Side-chain changes in a minibinder modelled against an ABM domain-containing protein

The target was an ABM domain-containing protein from Candidatus Tectomicrobia, possibly a single domain of it: MLTFTAKLTIKAGYEDEFECIMRMAVPKVREEPGNHAYIFHRSTDNPRVFMFYEVYENEEAFTAHRAHLKEMGIDLRALLDGSPALEFYEKLL

The starting design was an 87-residue minibinder: SEREELIEALRILLRLVKNNPATKALLKSALKMAENSGDIEEIAEPMEAFIKRRRRRDSDDDEEDRRARKEAKEVLRRLLEEIRRRR

The two are predicted to dock like this:
């Protein structure tokens, strides 16, 4: 299992469009055979910051997920302020 | 069909919106997902929520970008209201 959080800072003034895009996309991501969790969050302190809790079967499933985002016409480069911050975890229980 | 009407409106708006990258990204994603989805509600519901949101004044967008975003929202609002009326 590949488990991580992805923290995204969105360009000021673009937050609502990003949220709308991902609200459409999240149900589709959860249908991916190799996805085990995809939970979408917005920071309570900074409205430009979003976080995803993500679990994939393996690295190939995550690669397939990135391809699926591209298929859905999602190009985060137009919306992100900087790069996503990923933190990886090992499931203990 | 209602799905085909949404797709056509999204195609038209995507060609017309030149000066708002965020709105253009949203329209491109909505179009791609609408073309591949059998359930229009997966697109319509998030779009309606987006349309209803009031934008706080905290952007350096120029007047043309703000107008393009507002006009795209209005076209989508009218289309989605018409689709809801027919159901």

The site was mostly helical. At one end lay the target's G13 and Y14 and its acidic D16, E17 and E19. The target's C20, I21, M24, A25 and M72 formed a nonpolar middle, with its K28 and E31 beyond. The binder met this surface mainly through its second and third helices and the loop following them. Below, residues belong to the binder unless identified as the target's. All structures and outcomes described here were predicted by models, and none was checked by experiment.

1. F50M was computed to be unfavorable relative to the starting design. F50, in the third helix, lay against the target's D16, E17 and C20, and methionine reached the same residues. Elsewhere, M47 lost contact with target M24, and R53 no longer rested against target D16. A flexible chain probably covered this patch less well than a broad, rigid ring. The change was dropped.

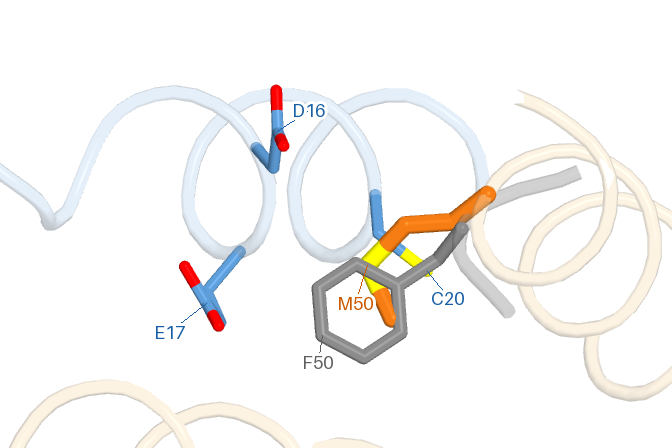
F50M beside target D16, E17 and C20, with the old side chain in gray, the new one in orange and target residues in blue. In every panel, a dashed line is a polar contact in that particular model; the text follows the consensus of the predictions, so the two can differ.

2. E42N+R55K was computed to be about neutral. In the third helix, E42 had formed a salt bridge with target K28 while lying near the similarly charged target E31; asparagine did neither and touched target P27. In the loop, lysine gave up R55's hydrogen bond to the target G13 backbone and its salt bridge with target E17. R69 also lost its bridge to target E17, but T23 and R54 gained polar contacts with that glutamate, which may have compensated. The starting design was retained.

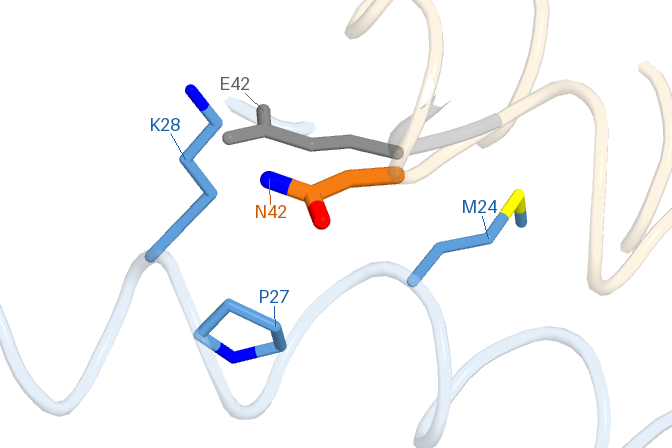
E42N with target M24, P27 and K28.

3. For A25R+R53V, the computed effect was strongly unfavorable. A25, in the second helix, had only grazed the target's I21 and L79, whereas arginine bridged to target E17 and touched target A78. In the loop, valine lost R53's salt bridges to the target's D16 and E19 and merely brushed the former. Removing a positive charge from this acidic patch was a plausible cause, although the two changes could not be separated. Neither was kept.

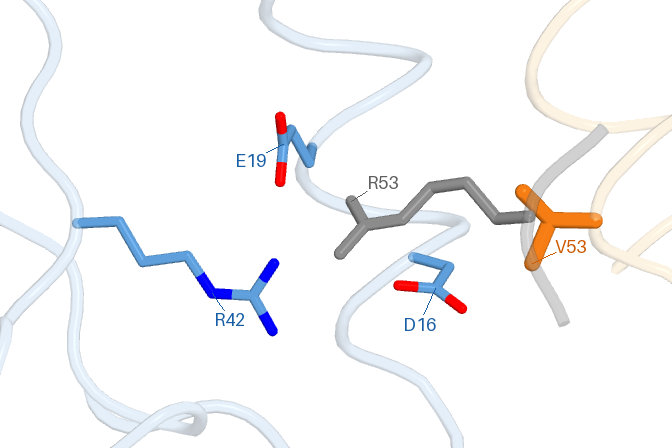
R53V with target D16, E19 and R42.

4. M33V+R69F was computed to be highly unfavorable, and the variant could not be placed reliably on the target. M33, in the second helix, had reached the target's M24, A25 and M72, while R69, in the fourth, had formed a salt bridge with target E17. Valine is short and poorly suited to helices, and phenylalanine cannot pair with a carboxylate, so either change might have contributed. Both were discarded.

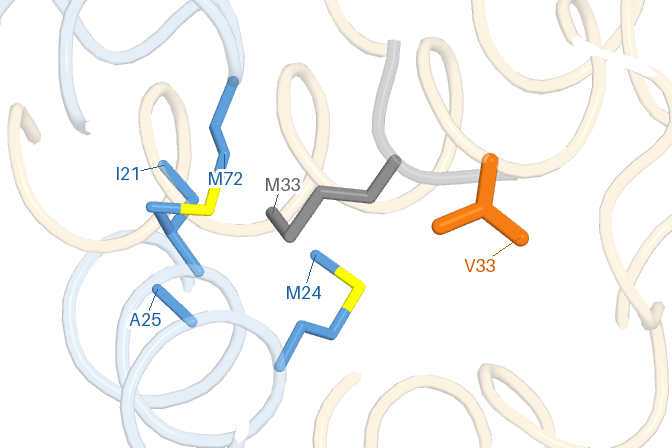
M33V with target I21, M24, A25 and M72, the variant being superimposed on the earlier design's pose.

5. M33F was also computed to be unfavorable. The ring met the same target residues as methionine had, but S29 lost its hydrogen bond to the target G73 backbone and M47 moved off target M24. Nonpolar character alone was evidently insufficient, and methionine's flexibility may have let it fit without disturbing its neighbors. M33 stayed.

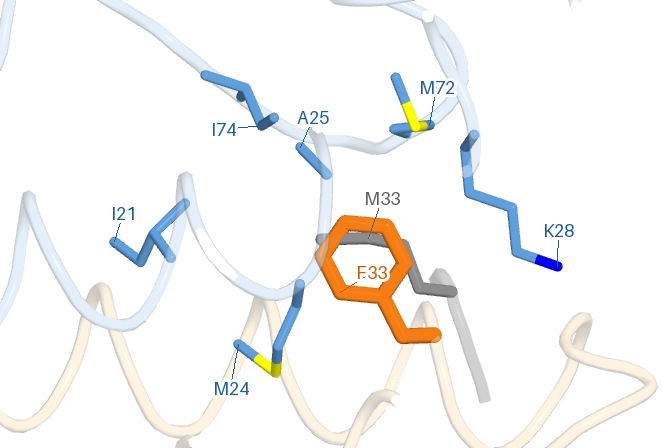
M33F among target I21, M24, A25, K28, M72 and I74.

6. P21N was computed to be favorable, and this variant became the best design so far. Both proline and asparagine, in the loop just before the second helix, made only glancing contact with target Y14. The hydrogen bond from S37 to target K28 and the contact of M47 with target M24 disappeared, so the contacts did not explain the gain. Asparagine often caps the start of a helix and may have helped the binder's own structure.

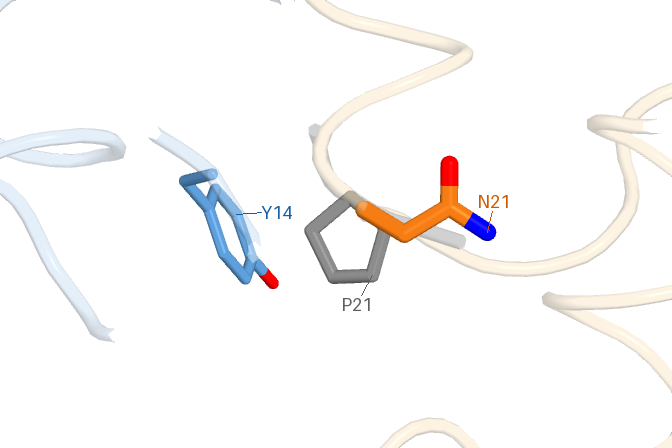
P21N beside target Y14.

7. Made on the design carrying N21, F50Y was computed to make little difference. Tyrosine preserved the ring's contacts with the target's D16, E17 and C20 and added a hydrogen bond to target E17. A bond at an exposed carboxylate competes with water, which may explain why it brought no clear benefit. The change was not adopted here.

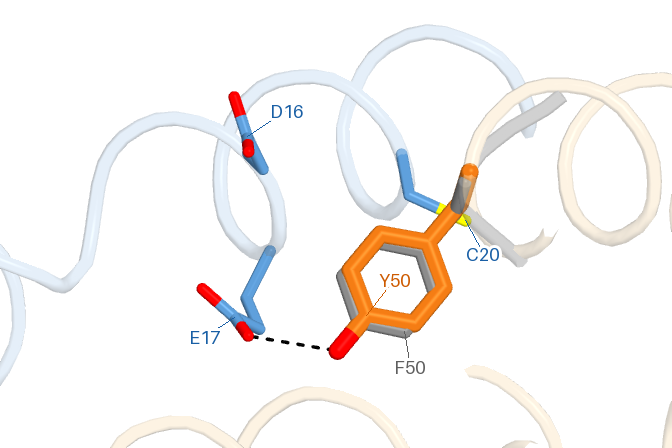
F50Y with target D16, E17 and C20.

8. A22P+F50Y was computed to be favorable and gave a new best design so far, carrying both changes along with N21. At the start of the second helix, alanine had touched the target's Y14 and E17, and proline extended this contact to target G13. Y50 again hydrogen-bonded to target E17. R69 gained a hydrogen bond to the target G13 backbone, while R55 lost its bridge to target E17. Since tyrosine alone had been neutral, the gain probably came from proline or from the pairing. Proline is well tolerated in the first turn of a helix, where it may have stiffened the backbone while adding nonpolar surface.

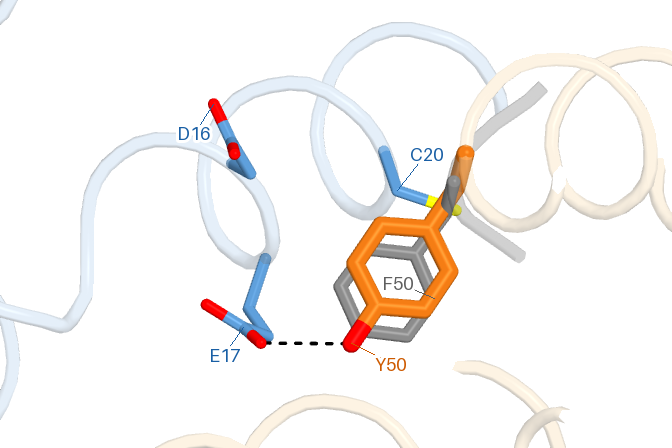
F50Y, here made together with A22P, beside target D16, E17 and C20.

9. The computed effect of R53E+R56M was strongly unfavorable. Glutamate kept none of R53's contacts with the target's D16 and E19, and loop position 56 had no lasting contact with the target as either arginine or methionine. R69 also lost its bonds to the target's G13 and E17. The pair removed two positive charges and added a negative one near an acidic surface, which probably weakened the predicted attraction. It was not carried forward.

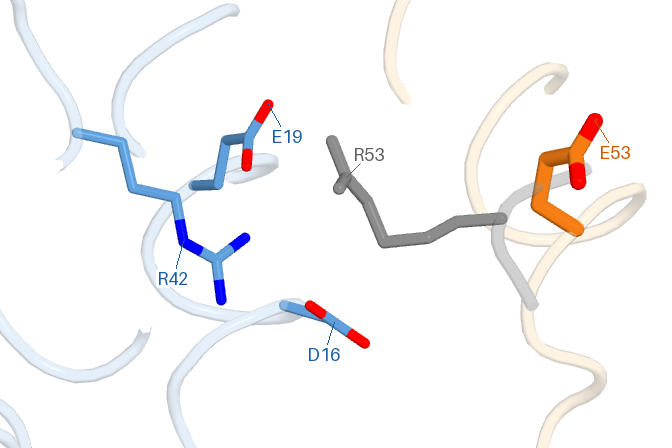
R53E, here made together with R56M, with target D16, E19 and R42.

10. R53E alone was likewise computed to be very unfavorable, showing that the charge reversal needed no help from R56M to do harm. Glutamate lay against target D16, setting two negative charges together where arginine had made salt bridges to the target's D16 and E19. Arginine had itself been near the positive target R42, but the acidic pair appeared to matter more. R53 was retained.

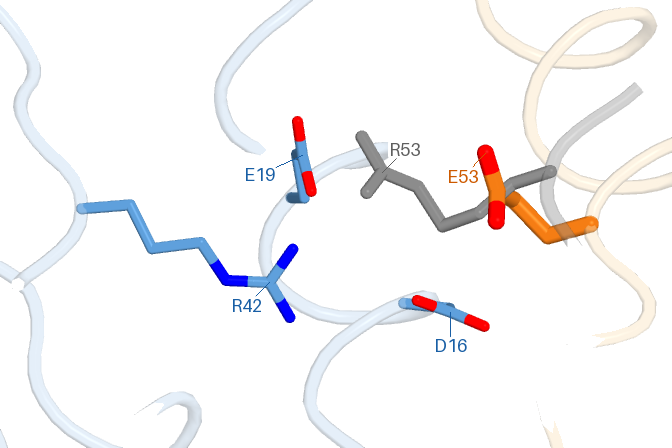
R53E as a single change, with target D16, E19 and R42.

11. A30P was computed to be strongly unfavorable. Alanine, midway along the second helix, had sat against target M24; proline lost that contact, and the binder settled in a different position. P22 left the target's G13 and E17, and L26 left target C20. New contacts, including one from A25 to target L79, did not make up for this. Proline inside a helix removes a backbone hydrogen bond and probably distorted this one. The change was rejected.

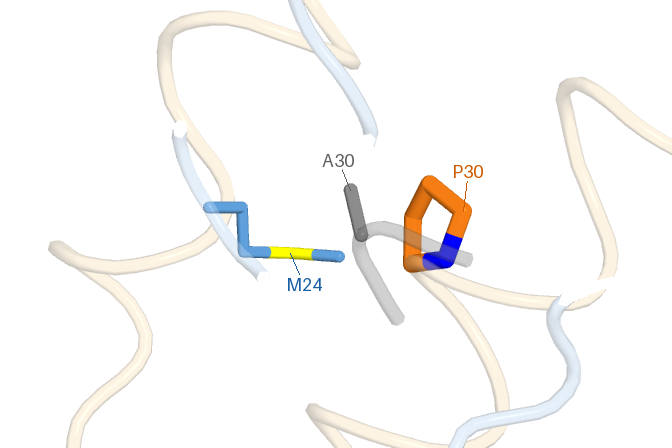
A30P beside target M24.

12. With P22V+Y50H, the computed outcome was markedly unfavorable. Valine still touched the target's Y14 and E17 but no longer reached target G13. Histidine kept the three neighbors of tyrosine without its hydrogen bond to target E17, and R69 lost both its bonds to the target. A smaller, more polar ring at 50 or the loss of proline's rigidity at 22 could each have been responsible. P22 and Y50 stayed.

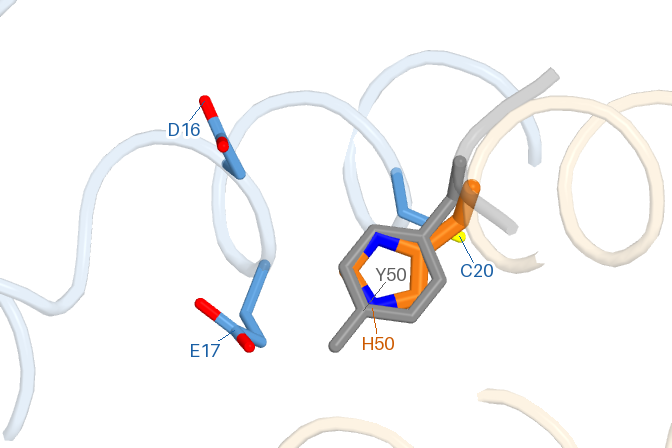
Y50H with target D16, E17 and C20.

13. E42I+R86Q was computed to be very unfavorable. Isoleucine exchanged the salt bridge to target K28 for nonpolar contact with the target's M24 and K28. Position 86, at the end of the fourth helix, had no persistent target contact before or after. M33 and M47 gained contacts, but R53 lost its bridge to target E19, and R69 its bonds to the target's G13 and E17. Variant 2 had given up the target K28 bridge without net cost, so these more distant losses may have mattered more. Neither change could be blamed individually, and both were dropped.

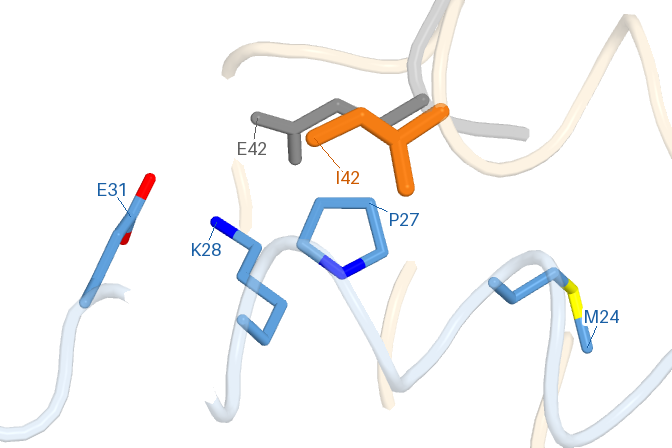
E42I with target M24, P27, K28 and E31.

14. R53L was computed to be strongly unfavorable as well. Leucine still lay against target D16 but could form neither of arginine's salt bridges. R69 again lost its target bonds, and a new bridge from R57 to target D16 did not rescue the variant. Together with the valine and glutamate variants, this suggested that position 53 needed positive charge as well as reach. Arginine was kept.

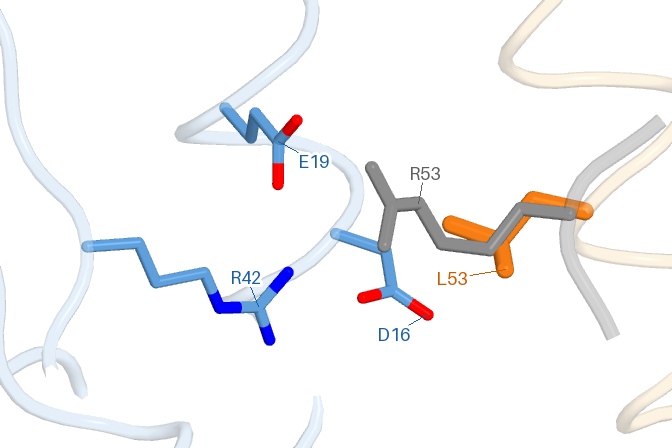
R53L with target D16, E19 and R42.

15. T23E+R56E was computed to be unfavorable. Position 23, in the second helix, only skimmed target E17 as either residue, and position 56 stayed without a regular partner on the target. Nevertheless, P22 and R69 lost their contacts with target G13, and R53 no longer rested against target D16. Added negative charge may have been repelled by the acidic patch even without close contact. The pair was set aside.

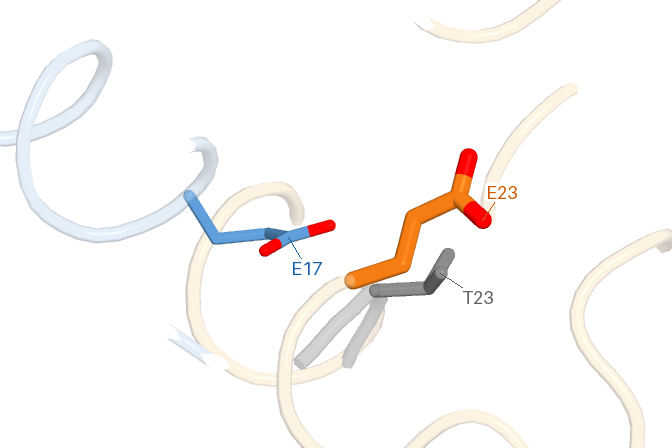
T23E beside target E17.

16. For R55W, the computed effect was strongly unfavorable. In the best design so far, this loop arginine only brushed the target's G13 and D16, and tryptophan made no consistent contact. R69 lost its bonds to the target's G13 and E17. The slight contacts at 55 hardly explained so large an effect. Lysine had been tolerated there in variant 2, so the loss of charge or the ring's bulk may have been responsible. The change was not kept.

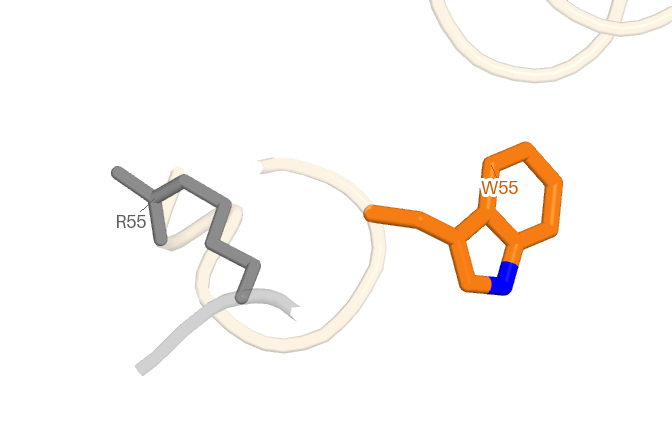
R55W, with the earlier binder superimposed on the new pose and no target residue near enough to be drawn.

The best design overall was variant 8, which carried P21N+A22P+F50Y. It was computed to be far more favorable than the starting design, and its interface was predicted with confidence. Its sequence was: SEREELIEALRILLRLVKNNNPTKALLKSALKMAENSGDIEEIAEPMEAYIKRRRRRDSDDDEEDRRARKEAKEVLRRLLEEIRRRR

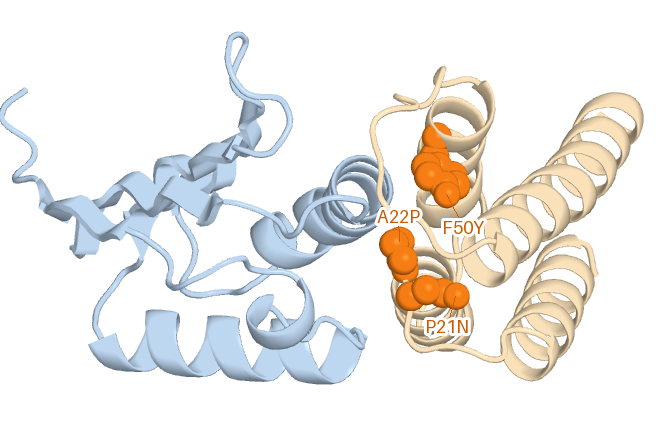
The final complex, with the target in pale blue, the binder in pale orange and the side chains that differ from the start as orange spheres.

The predictions favored a binder that covered the target's nonpolar middle and brought positive charge to its acidic end. L26, S29, A30, K32, M33, I43 and P46 covered the middle and its margins. Here, flexible methionine was preferred to phenylalanine at 33, and alanine to proline at 30; the other positions were not varied. At the acidic end, the models favored a six-membered aromatic ring at 50 over target C20, arginine at 53 to pair with the target's D16 and E19, and a positive side chain at 55. R69, bonded to the target's G13 and E17, lost contacts in many unfavorable variants, although it was never changed alone. Asparagine at 21 was favored, as was proline at 22 in combination with Y50, while E42's bridge to target K28 appeared replaceable. The predictions argued against adding negative charge or removing positive charge near the acidic patch, placing proline in the middle of the second helix, and trading charged contacts for additional nonpolar ones.